How can one protein grip a surface that is partly oily, partly charged and partly bare backbone? The site on this target, a DUF3037 domain-containing protein, combines strands and helices bearing nonpolar side chains with several arginines and a lysine. A binder must cover such a surface while compensating any polar group that it cuts off from water.

Target sequence: MPARCSFDYAIVRVVPRVEREEFVNAGVILFCLAQDFLAARVELDRERVRALFPGVDLPLVEEHLAALSRVAAGGEGSGPIGGLSLRERFHWLVAPRSTVIQVGPVHSGVCEVPAQALEKLLDRMVRTAPDPRR

Starting nanobody: QVQLQESGGGLVQAGGSLRLSCAASGRTDGIFGEGWFRQAPGKEREFVAAVNIYDGETYNADSVKGRFTISRDNAKNTVSLQMNSLKPEDTAVYYCAADVFDFEELVLFNYWGQGTQVTVSS

This is the structural model for those sequences.
Amino acid sequence: MPARCSFDYAIVRVVPRVEREEFVNAGVILFCLAQDFLAARVELDRERVRALFPGVDLPLVEEHLAALSRVAAGGEGSGPIGGLSLRERFHWLVAPRSTVIQVGPVHSGVCEVPAQALEKLLDRMVRTAPDPRR
Amino acid sequence: QVQLQESGGGLVQAGGSLRLSCAASGRTDGIFGEGWFRQAPGKEREFVAAVNIYDGETYNADSVKGRFTISRDNAKNTVSLQMNSLKPEDTAVYYCAADVFDFEELVLFNYWGQGTQVTVSS
Repeated sequence: MPARCSFDYAIVRVVPRVEREEFVNAGVILFCLAQDFLAARVELDRERVRALFPGVDLPLVEEHLAALSRVAAGGEGSGPIGGLSLRERFHWLVAPRSTVIQVGPVHSGVCEVPAQALEKLLDRMVRTAPDPRR
Repeated sequence: QVQLQESGGGLVQAGGSLRLSCAASGRTDGIFGEGWFRQAPGKEREFVAAVNIYDGETYNADSVKGRFTISRDNAKNTVSLQMNSLKPEDTAVYYCAADVFDFEELVLFNYWGQGTQVTVSS
């Protein structure tokens, strides 16, 4: 049986024009020390981002989002941050930035399985429901 | 809105007991889970215990298992933390937190109290 654990999480935001402070949720970073879990899952809704700023460089945004997942995983290919502890990598990932990729406030929760909690947060906080009128 | 107010903190000798209470007011019919966190000086906030209202399950951090018990009184809209066999390492400000989002078995803490000091002397 998986152990129950507390976790911290934050929502990844894409801010296509930083000066306007408008954003679309595009991922979740989740950290559970008790189960040695750190992951960043990213999913970009291109149409919503383009609606905020039609001139956005979507391939570049997607490349920067993918880098968050690599830093969370750590190891080779994640740069100097990838060699840090899970906690240090989490703090780096959630640090305030004034770039196109930003992260919201850190929140806390409790779950049995961090990977399932991450998927549930992604479903409810990032993904949109299909439009039933179509 | 939900307002949370902790009480029951104080100074206690090692090996002693304290009972913390958290009174919830406002729109309390929407609470789906409650818990306790603590923060010692110079340390990050740490999970202590929680209760999920859907299944009544409680969760305790390993550091307090067997010593602390969380319970909820639905009639009074209070959650309590019974703390036994206290150690100097338990010294911290204790915060009550509540989940007002219906994520069912996933508890997300969205509201926080102002905290109550617990000091355990050796």

Residues are numbered sequentially along each chain, not by an antibody scheme. All structures and outcomes here are computed predictions, untested by experiment.

The nanobody meets the target through its CDR3 loop, part of CDR2 and the framework. Each design alters the running best, initially the starting nanobody, and is compared with it.

## Design 1: positions 106 and 108

Problem: What happens with threonine in place of Leu106 and lysine in place of Leu108, both in CDR3?

Solution: The design is predicted to bind far worse, with no reliable pose. Leu106 lay against the target's Phe7, Cys111, Ala117 and Lys120, and Leu108 against its Phe7, Tyr9 and Leu121. Polar replacements probably suit this largely oily patch poorly, though their effects cannot be separated.

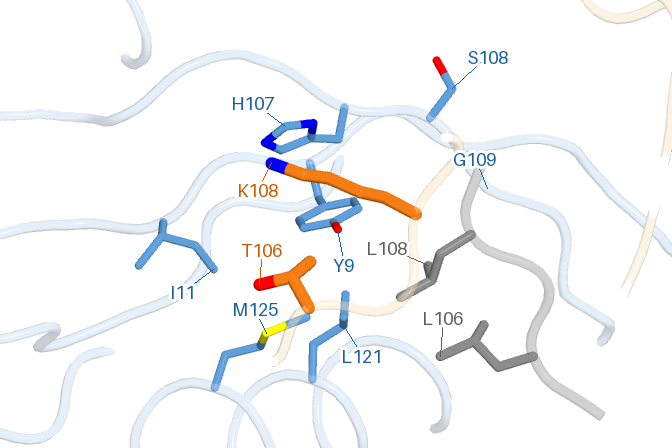
Lys108 and Thr106 overlaid on the earlier pose near target Tyr9 and Leu121, with old side chains gray, new ones orange and target residues blue. These views use one predicted model apiece and draw its polar contacts as dashes; some don't hold up in repeat predictions, and the text doesn't count them.

## Design 2: position 103

Problem: How does leucine in place of Phe103, in CDR3, fare?

Solution: The substitution is predicted to be neutral and is not kept. The backbone hydrogen bond to the target's Lys120 survives, while side-chain packing shifts from its Lys120 and Arg124 to Arg133. Elsewhere, binder Glu105 gains contact with target Glu112, and binder Leu106 leaves target Cys111. The aromatic ring seems dispensable.

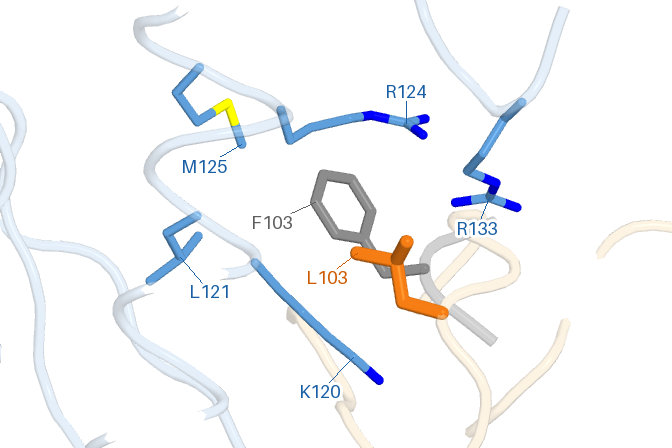
Leucine in place of Phe103, with target Lys120, Arg124 and Arg133.

## Design 3: position 109

Problem: What does tryptophan in place of Phe109 do in CDR3?

Solution: This design is predicted to bind far worse, and its placement becomes uncertain. Phe109 shares a backbone hydrogen bond with the target's Ser108 and covers the strand from there through Gly109 to Val110. Glycine leaves a flat surface for a ring to rest on, but tryptophan's larger ring may not fit without disturbing the paired backbones.

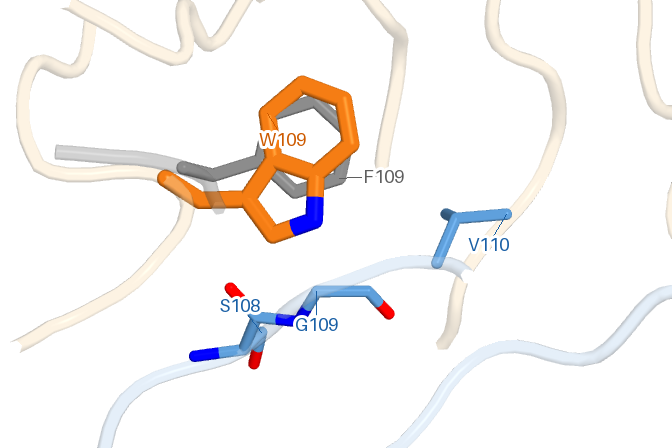
Tryptophan in place of Phe109, overlaid on the earlier pose beside target Ser108, Gly109 and Val110.

## Design 4: positions 57 and 107

Problem: What follows from tryptophan in place of Glu57 in CDR2 and tryptophan in place of Val107 in CDR3?

Solution: The pair is predicted to be strongly deleterious, leaving no dependable pose. Glu57 only grazed the target's Arg4, while Val107 formed a backbone hydrogen bond with its Val110. Crowding that strand pairing or removing a negative charge near arginine could be responsible.

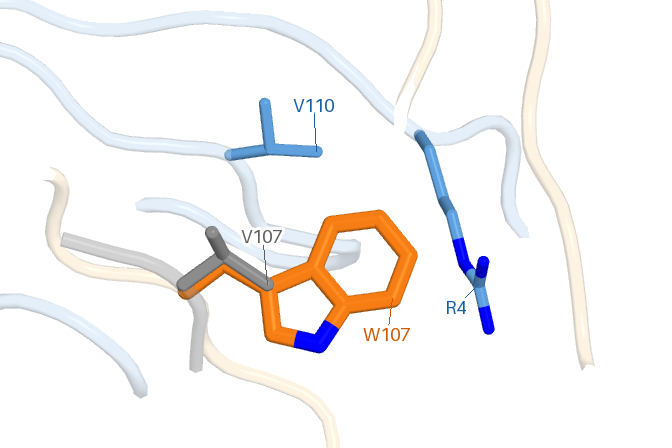
Tryptophan in place of Val107, with target Arg4 and Val110.

## Design 5: positions 54 and 105

Problem: What is the effect of glycine in place of Tyr54 in CDR2 and glycine in place of Glu105 in CDR3?

Solution: The design is predicted to bind better and becomes the running best. Position 54 has no persistent target contact either way, and position 105 only brushes the target around Val110 and Lys120. Elsewhere, binder Glu57 gains a salt bridge with target Arg4, and the backbone of binder Glu104 a hydrogen bond to target Lys120. Glycine's flexibility may let the loops settle, but neither substitution can be credited alone.

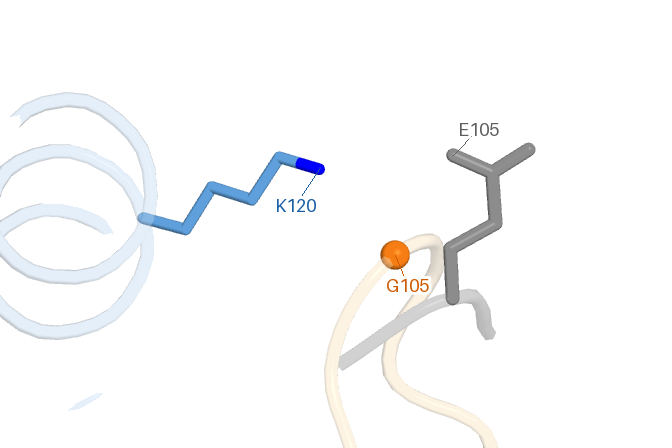
Glycine in place of Glu105, with target Lys120.

## Design 6: position 108

Problem: How does the nanobody respond to aspartate in place of Leu108?

Solution: It is predicted to bind worse. Aspartate touches and hydrogen-bonds to the target's Tyr9, but gives up leucine's contacts with target Phe7 and Leu121. The new bond probably cannot repay the lost packing and the cost of putting a charge among nonpolar groups.

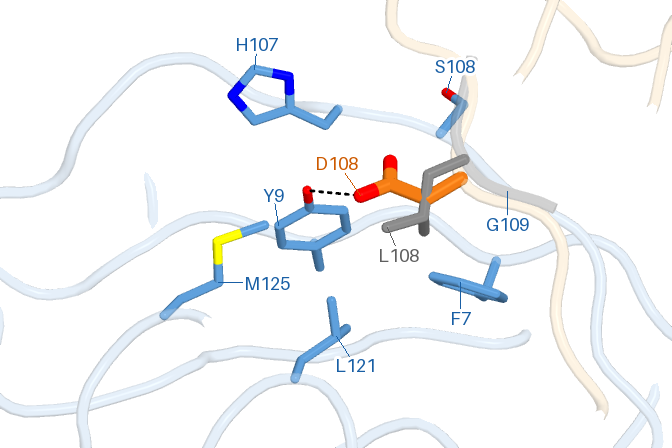
Aspartate in place of Leu108, with target Phe7, Tyr9 and Leu121.

## Design 7: position 103

Problem: What comes of valine in place of Phe103?

Solution: The substitution is predicted to be beneficial and joins the two glycines in the running best. In this background Phe103 packed only against the target's Arg124, whereas valine also reaches its Lys120. The backbone of binder Phe101 gains a hydrogen bond to Arg124 too. Lysine and arginine have nonpolar stems, and compact valine may nestle against them better than a ring. Leucine's neutral result came in a different background, so that comparison is loose.

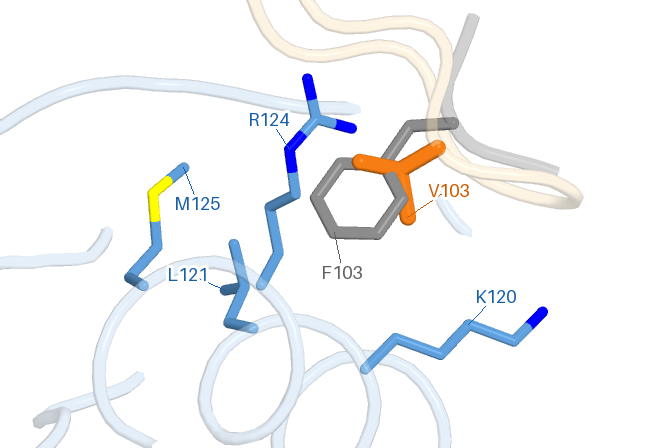
Valine in place of Phe103, with target Lys120 and Arg124.

## Design 8: position 106

Problem: What happens with aspartate in place of Leu106?

Solution: The design is predicted to bind far worse, and no convincing complex emerges. Leucine rested on the target's Cys111, Ala117 and Lys120. A nearby lysine might seem to invite an acid, but this position apparently needs nonpolar packing, which a short, charged side chain cannot supply.

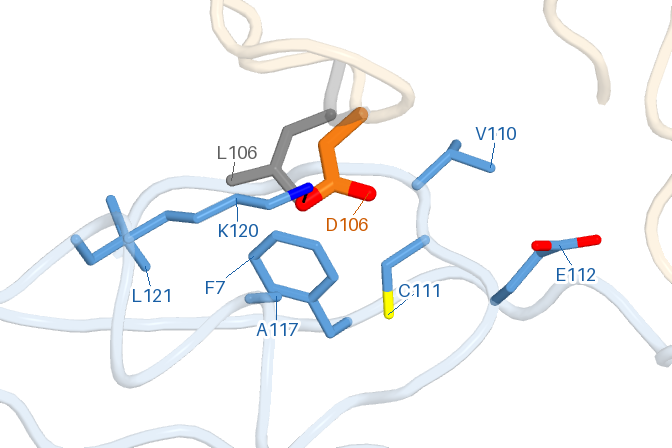
Aspartate in place of Leu106, with target Cys111, Ala117 and Lys120.

## Design 9: positions 101 and 105

Problem: How do tyrosine in place of Phe101 and glutamine in place of Gly105, both in CDR3, fare together?

Solution: They are predicted to be deleterious. Tyrosine keeps the backbone hydrogen bond to the target's Arg124 and the packing on its Met125, and adds packing on Arg124. Glutamine, like glycine, makes only glancing contacts. These contacts do not explain the decline, which could come from either the added hydroxyl or the lost flexibility.

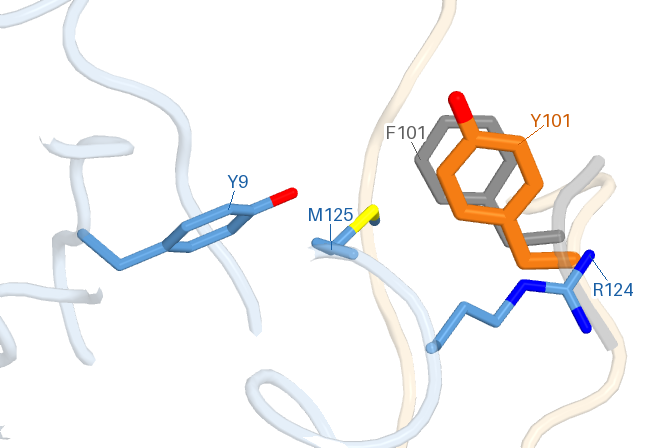
Tyrosine in place of Phe101, with target Tyr9, Arg124 and Met125.

## Design 10: positions 101 and 109

Problem: What results from aspartate in place of Phe101 and glutamine in place of Phe109?

Solution: The nanobody is predicted to bind far worse and has no trustworthy pose. Phe101 covered the target's Met125, and Phe109 its Gly109 and Val110. Polar side chains could in principle keep the backbone hydrogen bonds, so lost ring packing is the likelier cause, at one position or both.

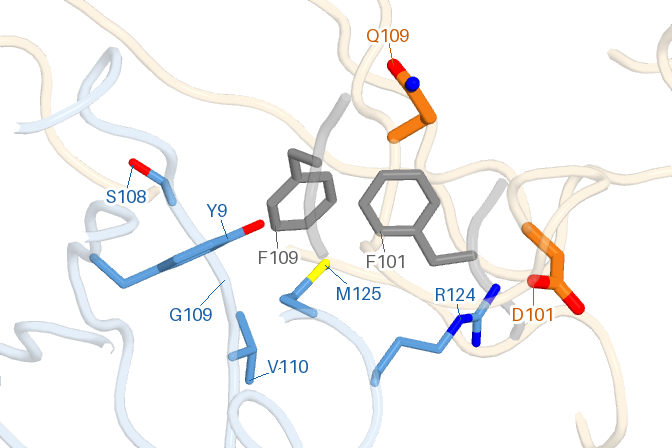
Asp101 and Gln109 overlaid on the earlier pose, with target Gly109, Val110, Arg124 and Met125.

## Design 11: position 107

Problem: What does leucine in place of Val107 do?

Solution: Predicted to bind better, this design becomes the running best. Leucine keeps the backbone hydrogen bond with the target's Val110 and also packs against that residue. Its extra carbon seems to provide useful reach without the bulk of the tryptophan tried in design 4.

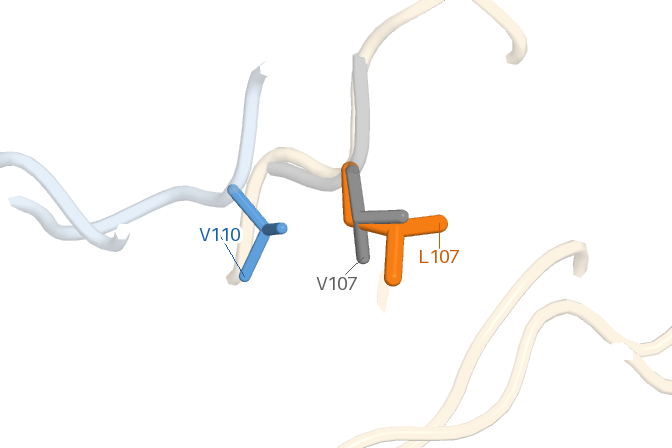
Leucine in place of Val107, with target Val110.

## Design 12: position 104

Problem: What is the effect of proline in place of Glu104 in CDR3?

Solution: The substitution is predicted to be neutral and is set aside. Both residues hydrogen-bond to the target's Lys120 through the backbone. Proline retains a carbonyl to accept such a bond, and the glutamate side chain appears to contribute little.

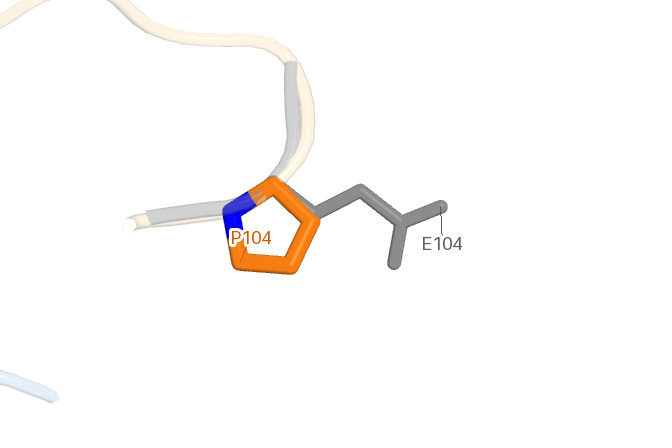
Proline in place of Glu104, with no target residue near enough to draw.

## Design 13: positions 105 and 109

Problem: What follows from glutamine in place of Gly105 and tryptophan in place of Phe109?

Solution: The combination is predicted to be strongly deleterious, with the pose left unresolved. Gly105 only skimmed the target, while Phe109 paired with its Ser108 and covered Gly109 and Val110. Tryptophan alone had a similar effect in design 3, so it may be sufficient here, and glutamine's share is unknown.

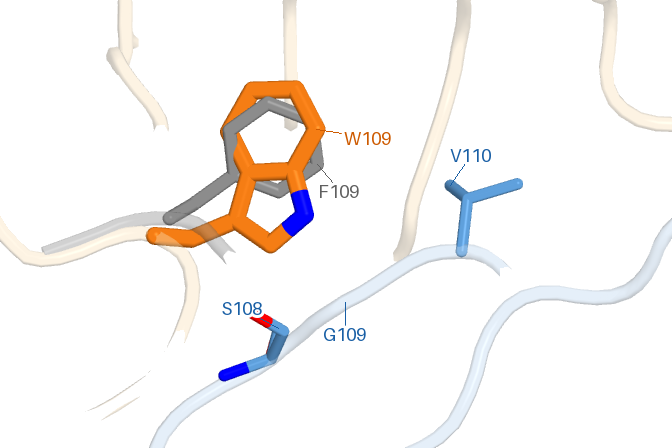
Tryptophan in place of Phe109, overlaid on the earlier pose next to target Ser108, Gly109 and Val110.

## Design 14: position 55

Problem: How does glycine in place of Asp55, in CDR2, fare?

Solution: The design is predicted to bind about as well, and the running best stands. Neither residue keeps a lasting contact with the target. Binder Tyr59 loses a hydrogen bond to target Arg4, at no evident cost.

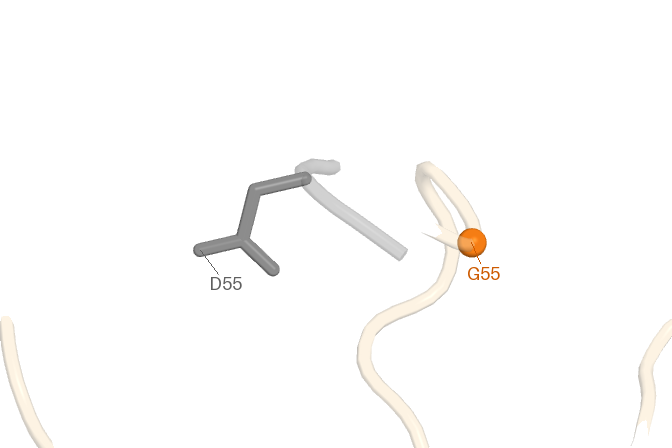
Glycine in place of Asp55, with the earlier binder overlaid on the new pose and no target residue within drawing range.

## Design 15: position 102

Problem: What comes of glutamine in place of Asp102 in CDR3?

Solution: This substitution is predicted to be neutral and is not adopted. Both residues merely graze the target's Arg124, suggesting that the negative charge does little here.

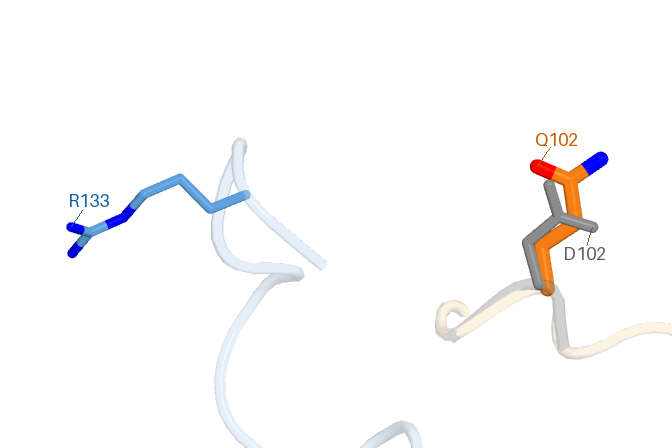
Glutamine in place of Asp102, with target Arg133.

## What the target asks of a binder

The best overall is design 11, which carries Gly54, Val103, Gly105 and Leu107. It is predicted to bind far better than the starting nanobody, with moderate confidence in the modelled interface.

Final sequence: QVQLQESGGGLVQAGGSLRLSCAASGRTDGIFGEGWFRQAPGKEREFVAAVNIGDGETYNADSVKGRFTISRDNAKNTVSLQMNSLKPEDTAVYYCAADVFDVEGLLLFNYWGQGTQVTVSS

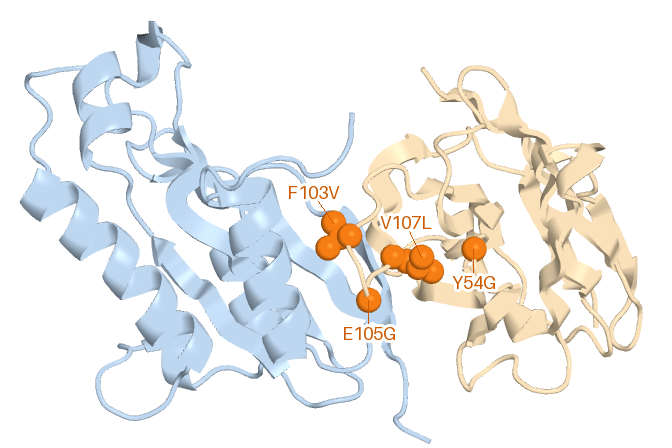
The final complex, with the target pale blue, the binder pale orange and side chains that differ from the start as orange spheres.

The predictions favor a CDR3 that pairs its backbone with the target's strand and packs nonpolar side chains alongside. Binder positions 107 and 109 hydrogen-bond to target Val110 and Ser108, with leucine preferred at 107 and phenylalanine at 109. Binder Leu106 covers target Cys111, Ala117 and Lys120, while Leu108 covers target Phe7, Tyr9 and Leu121. Against the helix bearing Lys120, Arg124 and Met125, compact valine is favored at binder position 103. Phe101 and Gly105 are worth retaining, though neither was varied alone.

Around this core, binder Glu44 and Glu57 form salt bridges with target Arg87 and Arg4, and binder Phe37, Arg45, Phe47 and Tyr59 add further contacts whose individual importance is untested. Binder positions 55, 102 and 104 tolerate the substitutions tried. The predictions argue against charge at 106 or 108 and tryptophan at 109 and, less certainly, against great bulk at 107 or polar replacements for Phe101 and Phe109.